# Substitutions in a nanobody against a bacterial SET domain methyltransferase

Our target is a bacterial SET domain-containing protein-lysine N-methyltransferase: MKTMVQNSSIHGRGLFSSTEIKEGEHIGTFEGIPAKRNNKYILWLEEEKGLIPYRIINEMKYANHSTSPNAELDGLNMFATKRIFIGEEITFHYGSDWS

Here is the starting nanobody, numbered sequentially along its chain: QVQLVESGGGSVQAGGSLRLSCAASGSDFSEYNVGWFRQAPGKEREGVAALITIDGSTYYANSVKGRFTVSLDNAKNTVYLQMNSLKPEDTALYYCAATENRFLHGFKAKFFDYWGQGTQVTVSA

Predicted complex (target, then binder):
Amino acid sequence: MKTMVQNSSIHGRGLFSSTEIKEGEHIGTFEGIPAKRNNKYILWLEEEKGLIPYRIINEMKYANHSTSPNAELDGLNMFATKRIFIGEEITFHYGSDWS
Amino acid sequence: QVQLVESGGGSVQAGGSLRLSCAASGSDFSEYNVGWFRQAPGKEREGVAALITIDGSTYYANSVKGRFTVSLDNAKNTVYLQMNSLKPEDTALYYCAATENRFLHGFKAKFFDYWGQGTQVTVSA
Repeated sequence: MKTMVQNSSIHGRGLFSSTEIKEGEHIGTFEGIPAKRNNKYILWLEEEKGLIPYRIINEMKYANHSTSPNAELDGLNMFATKRIFIGEEITFHYGSDWS
Repeated sequence: QVQLVESGGGSVQAGGSLRLSCAASGSDFSEYNVGWFRQAPGKEREGVAALITIDGSTYYANSVKGRFTVSLDNAKNTVYLQMNSLKPEDTALYYCAATENRFLHGFKAKFFDYWGQGTQVTVSA
């Protein structure tokens, strides 16, 4: 298990690394179920039929936002964009292109 | 659930300034991501500015970058849109919107759940 949930200096609880994670390494997978409407933990995924909302039910939902993140998503999978040290908070950019 | 009320709209000449306000009740803005949208007659509602309240990050449509600024006053539970160097093409009904979803996917109306009634901004040549 590469991650743990702890109190965050960013906001509320956060997702933290329990191991050293190398650049490009798979960090974890968001576990989601299809959702009917927005709520607190909805990821919208691009699928063949368009954007589909998923409610995230596992601890990955605690990953906080950063404008200088150390992780990124590909679908429901999170990958490190740089080395992440033991005890470091794991973050990704919540927003998409806003132009 | 949050309730949103916009104010500050009006008529100005090109080059002028206006500040829009969006007051929230029922919940604190600190629990929401907030966006400003606008809709001109005959056009689709478009995103103007957004604020991610976790860290204060802001985003702007290319057409308003450098002219508009979104901000939050937590003590007053109010989000502002400062609009400078206004142009006739900024004429629209402006909406404040909010979502409790912490994973804000994009700058589209479908990703926001709570909406104000709108405030009219008219910019004359």

Every structure and effect you will meet comes from a computed prediction, with no experiment to confirm it.

## F107L

Let's begin in the nanobody's CDR3, where F107 rests against the target's W98. The thing to know about F107L is that it leaves the predicted interaction about where it was.

Leucine still reaches W98, which suggests that this contact can do without an aromatic ring. The starting design remains our current lead.

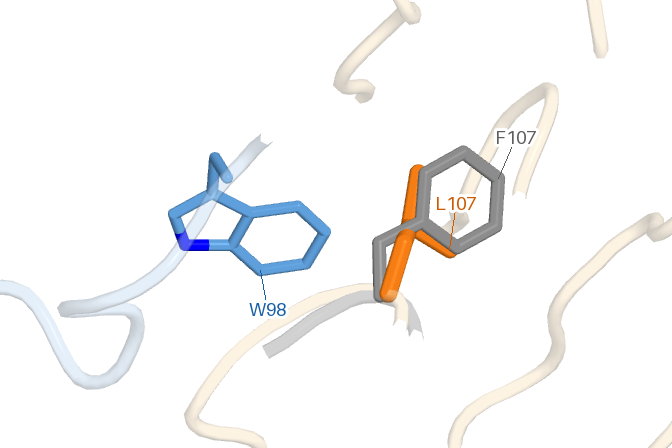
F107L beside target W98, with the old side chain in gray, the new one in orange and the target in blue. Here and below, any dashes link polar atoms that lie close in one sampled model; the description keeps to bonds found in a majority of the models.

## K110I

Further along CDR3, K110 lies against target W44, and we make it isoleucine. According to the prediction, this mutant binds better than the current lead.

I110 keeps the W44 contact, and its backbone hydrogen-bonds to target N38. Binder H105 gains a hydrogen bond to the backbone of target Y94, and binder K108 meets target L51. A compact, uncharged side chain may settle more comfortably against the tryptophan. We carry K110I forward.

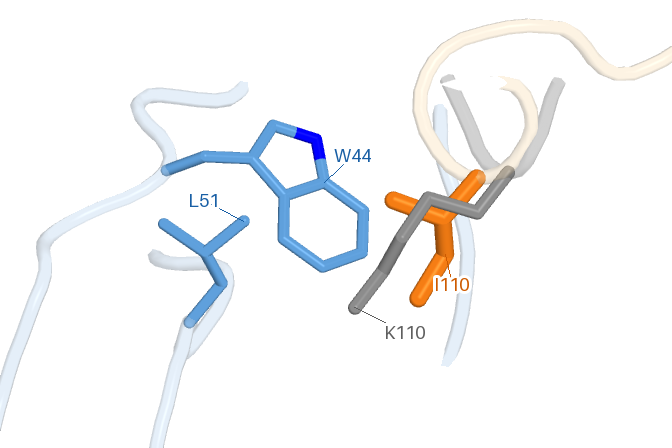
K110I with target W44 and L51.

## Y59L, F112P and D113Q

Now take three substitutions together. In CDR2, Y59 hydrogen-bonds to target H65 and H93 and leans on H93 and W98. In CDR3, F112 grazes target N38, while D113 hydrogen-bonds to it. The computed verdict on Y59L, F112P and D113Q is strongly destabilizing for binding.

This mutant cannot be placed reliably on the target. Losing the tyrosine's hydrogen bonds could matter, as could proline's constraint on the backbone, but we cannot separate the causes. We keep the current lead.

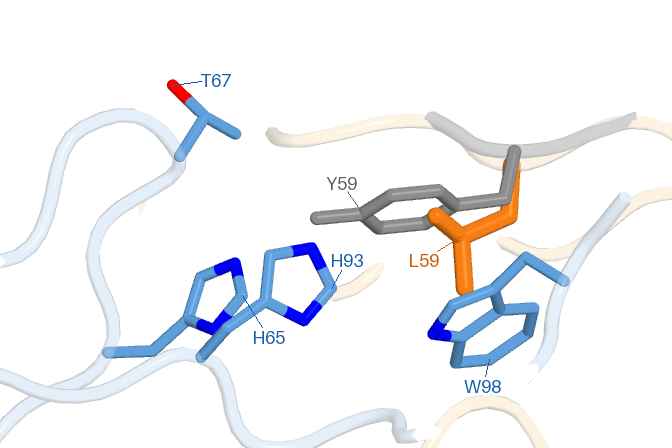
Y59L, overlaid on the earlier design's pose, with target H65, T67, H93 and W98.

## F107L alongside I110

We return to F107L, now with I110 in place and binder F107 still against target W98. The predicted outcome for engagement of the target is essentially no change.

Leucine again preserves the contact, so either hydrophobic side chain seems to serve. The current lead keeps its phenylalanine.

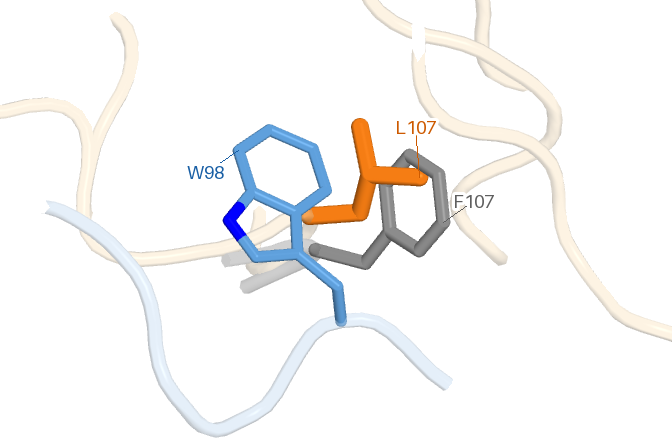
F107L next to target W98.

## I110F

Binder I110 touches target W44 and bonds through its backbone to target N38. Suppose we put phenylalanine there. With I110F, predicted binding weakens.

The ring still meets W44, but the backbone hydrogen bond goes, as does the contact between binder K108 and target L51. Hydrophobicity alone is apparently insufficient, and the bulkier ring may displace this stretch of loop. Isoleucine stays.

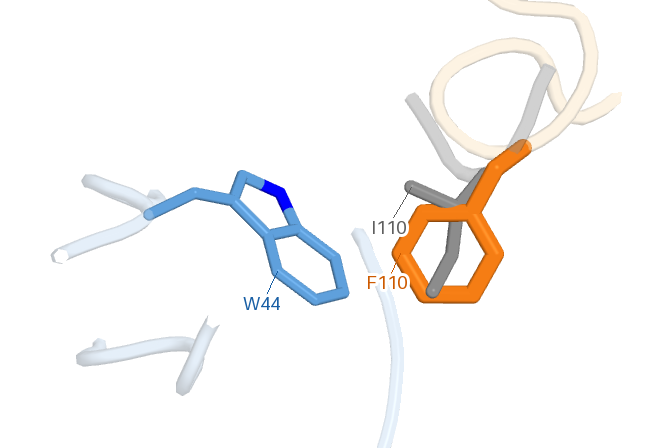
I110F against target W44.

## H105Q

In CDR3, H105 sits against target L43 and W44, hydrogen-bonds to the backbones of W44 and Y94, and pairs its own backbone with that of S96. With the current lead as the baseline, H105Q raises predicted affinity.

Glutamine keeps the W44 and S96 interactions, gives up L43 and Y94, and adds a backbone-to-backbone bond with target D97. Perhaps this flexible polar side chain lets the loop lie more easily along the target. H105Q joins the current lead.

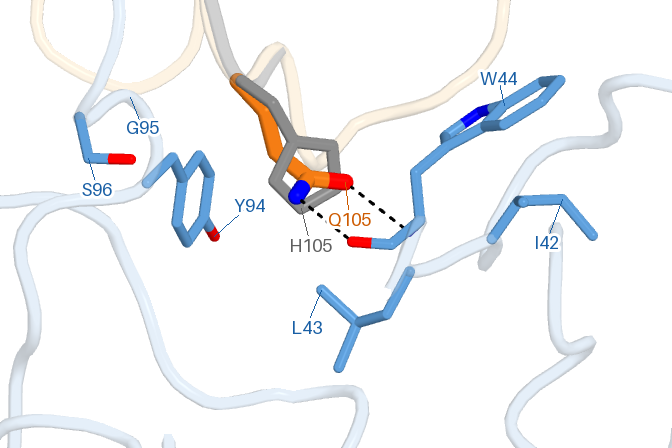
H105Q among target L43, W44, Y94 and S96.

## I54L

Over in CDR2, I54 touches target H11, N64 and Y94. What you should know about I54L is that modelled binding hardly moves.

Leucine retains only H11, so the other contacts probably contribute little. We stay with isoleucine.

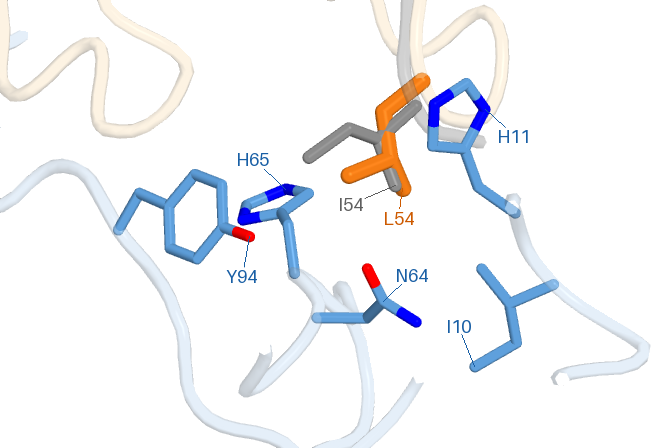
I54L near target H11, N64 and Y94.

## N101I

Back in CDR3, N101 rests on target I42 and hydrogen-bonds to its backbone. The prediction has the N101I mutant binding far worse than the current lead.

Isoleucine touches target N38 and I42, but its side chain cannot hydrogen-bond. Elsewhere, binder I52, F103 and F111 lose contacts, and binder R102 comes close to the like charge of target K40. The asparagine plausibly acts as a polar anchor for the loop, and we keep it.

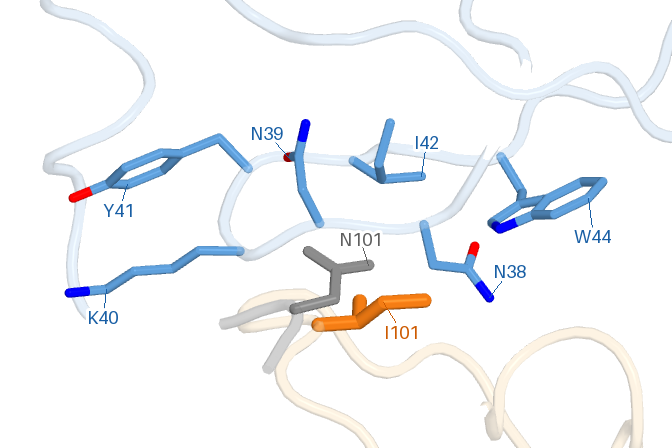
N101I with target N38, K40 and I42.

## L104I

L104, also in CDR3, lies on target W98 and shares a backbone hydrogen bond with target G95. We swap in its isomer, isoleucine. The verdict from the prediction is destabilizing for binding.

The W98 contact survives, but the G95 bond disappears, and binder Y59 loses its hydrogen bonds to target H65 and H93. Branching nearer the backbone may shift the loop enough to disturb CDR2. Leucine remains.

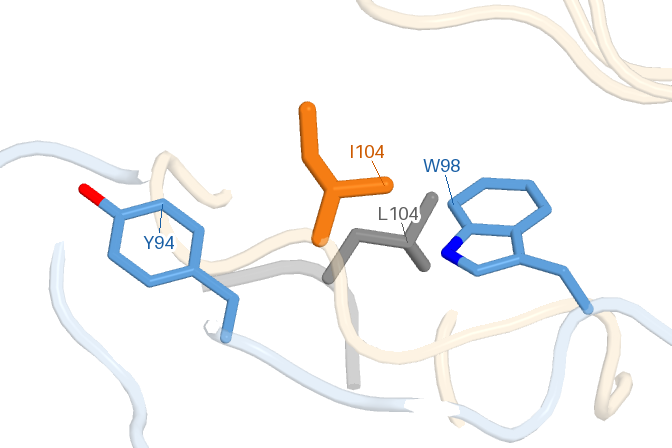
L104I beside target Y94 and W98.

## R102K, F107L and A109V

Here all three substitutions fall in CDR3. R102 pairs backbones with target K40, touches Y41 and hydrogen-bonds to N64 and Y94. F107 contacts target W98 and the D97 backbone, while A109 has no consistent partner. For R102K, F107L and A109V together, the expected outcome is improved engagement.

K102 keeps the K40, Y41 and N64 interactions, now lies against target Y62 and Y94, and hydrogen-bonds to the Y62 backbone. L107 holds on to W98, and V109 still has no steady contact. Binder T99 gains a bond to target N38, although the backbone bonds to D97 and from binder I110 to N38 go. Lysine's fit is a tempting explanation, since F107L was neutral earlier, but no mutant isolates it. All three go forward.

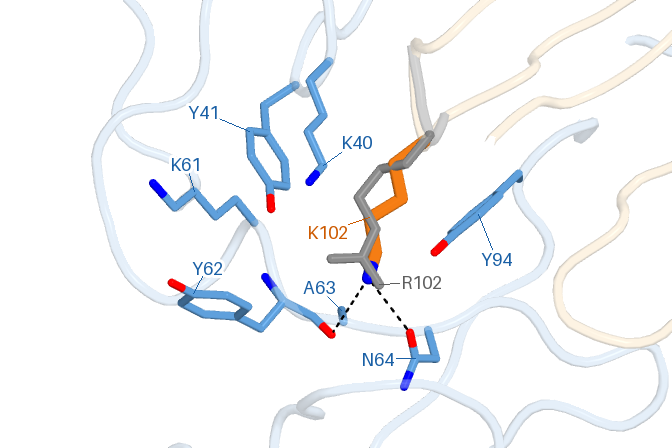
R102K among target K40, Y41, Y62, N64 and Y94.

## N101K

Binder N101 now hydrogen-bonds to target N38 as well as the I42 backbone, and it touches N39. With N101K, computed binding weakens drastically.

No dependable arrangement of the complex emerges, so we have no new contacts to read. As with isoleucine, the likely problem is losing a short amide that can both donate and accept hydrogen bonds. We keep asparagine.

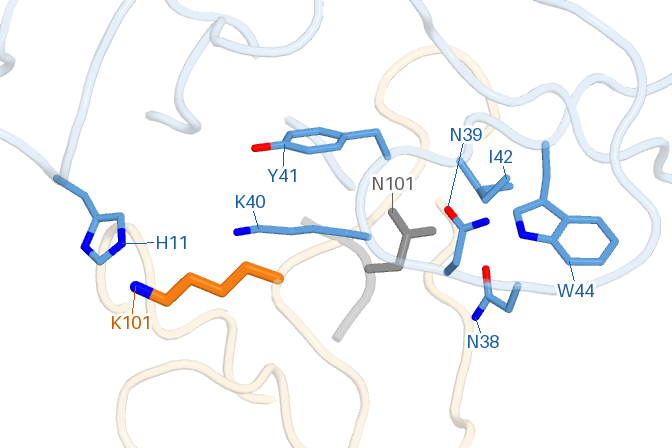
N101K, superimposed on the earlier design's pose, with target N38, N39, K40 and I42.

## F103L

F103 in CDR3 nestles among target Y41, L43, K61, F92 and Y94. Relative to the current lead, F103L sharply lowers predicted affinity.

Leucine no longer reaches K61 or F92, and binder T99 and N101 lose their hydrogen bonds to target N38. It probably underfills this largely aromatic pocket, so phenylalanine stays.

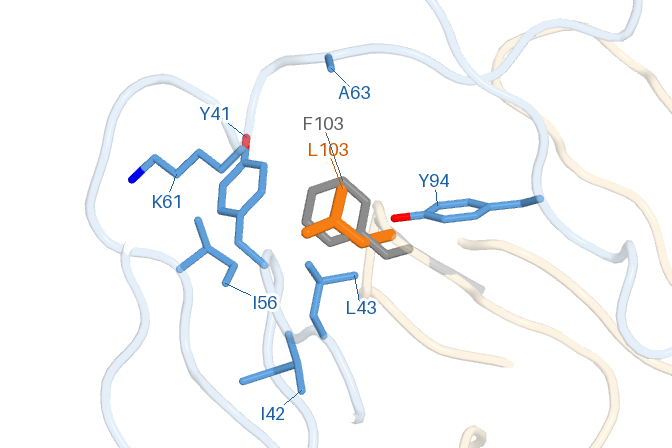
F103L surrounded by target Y41, L43, K61 and Y94.

## F103M

What about methionine in place of binder F103, in that same pocket? The thing to know about F103M is that it weakens the modelled interaction, though less severely than leucine does.

Methionine keeps target Y41, L43, F92 and Y94 and adds I42, but misses K61, and the same bonds to N38 vanish. Its longer reach may partly compensate for the missing ring. The current lead stands.

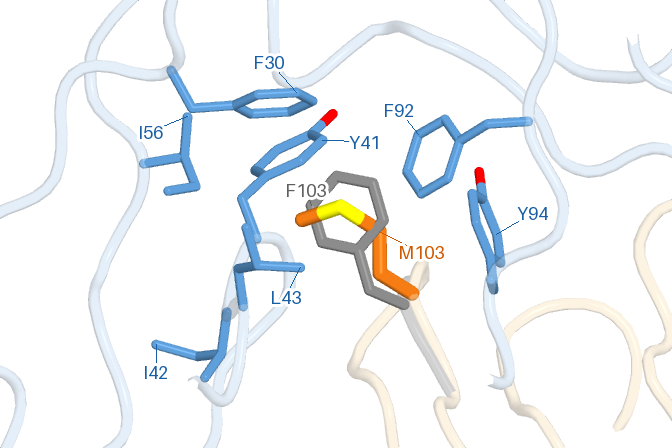
F103M with target Y41, I42, L43, F92 and Y94.

## E100P, L104F and G106E

Within CDR3, E100 touches target N39, L104 rests on target W98, and G106 only brushes that tryptophan. According to the prediction, the mutant carrying E100P, L104F and G106E binds much worse than the current lead.

The nanobody shifts on the target. P100 has no stable contact, F104 and E106 merely skim the surface, and binder Y59 loses its bonds to target H65 and H93. Added rigidity, bulk or charge could each be responsible. We take none of these forward.

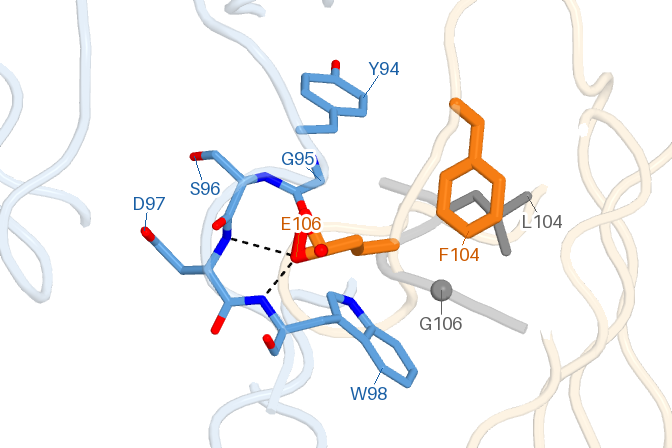
G106E and L104F along target Y94, G95, S96, D97 and W98.

## E100Q, N101E and L104V

This combination changes binder E100 at target N39, binder N101 at target N38, N39 and I42, and binder L104 at target W98. The predicted verdict on E100Q, N101E and L104V is severely destabilizing for binding.

The mutant's position is too uncertain to assign contacts. The result fits the earlier sensitivity of positions 101 and 104, but we cannot blame any single substitution. The current lead is unchanged.

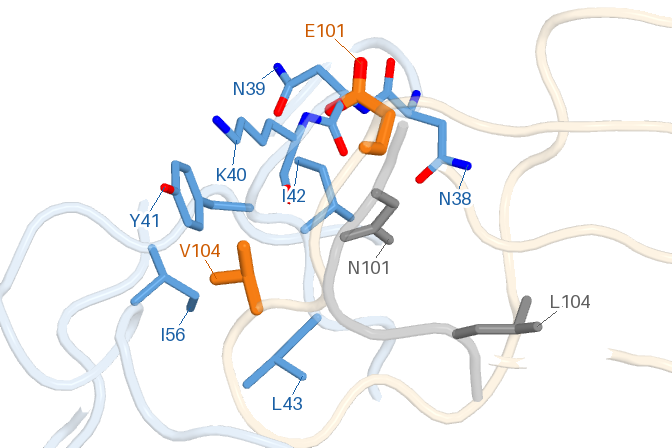
N101E and L104V, laid over the earlier design's pose, with target N38, N39, I42 and L43.

## G106E

Now consider G106E alone, at the binder glycine that lightly touches target W98. The computed outcome is a loss of engagement.

Glutamate also just grazes W98, and binder K108 loses target L51. These contacts explain little, though the loop may need glycine's backbone freedom. We keep glycine.

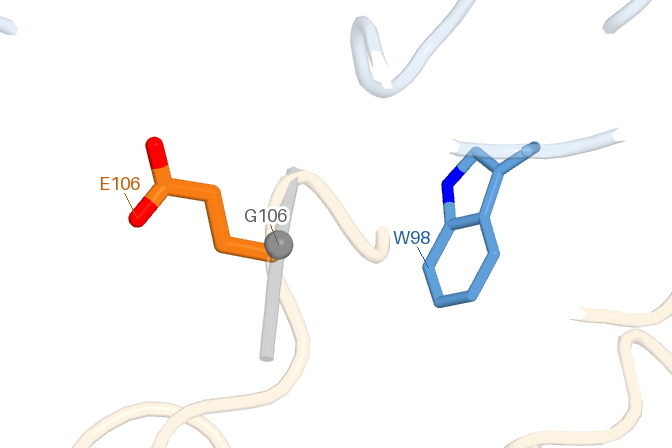
G106E near target W98.

## What this target wants from a binder

Our best design carries R102K, H105Q, F107L, A109V and K110I, and is predicted to bind far better than the start, with a confidently modelled interface.

Here is its sequence: QVQLVESGGGSVQAGGSLRLSCAASGSDFSEYNVGWFRQAPGKEREGVAALITIDGSTYYANSVKGRFTVSLDNAKNTVYLQMNSLKPEDTALYYCAATENKFLQGLKVIFFDYWGQGTQVTVSA

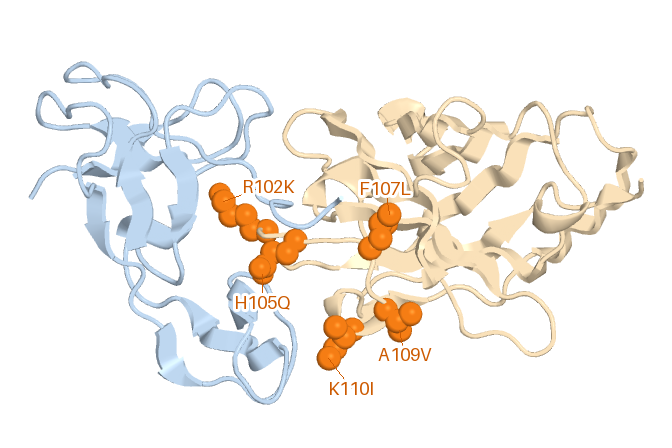
The whole final complex, with the target in pale blue, the binder in pale orange and side chains that differ from the start as orange spheres.

So what should you take away? The predictions favor an interface carried by CDR3, with phenylalanine at 103 filling the target's aromatic pocket and asparagine at 101 bonding to target N38 and the I42 backbone. Beside target W44, they prefer glutamine to histidine at 105, and compact, hydrophobic isoleucine to lysine or phenylalanine at 110. Lysine at 102 appears to suit the site around target Y62, though its support comes only from a combined mutant.

Around target W98, they favor leucine at 104 and glycine at 106, while 107 accepts leucine or phenylalanine. In CDR2, position 54 takes isoleucine or leucine, and Y59 looks worth keeping for its hydrogen bonds to the target's histidines, although it is never changed alone.

The predictions argue against replacing the amide at 101, removing the ring at 103, branching near the backbone at 104, putting glutamate at 106 or adding aromatic bulk at 110.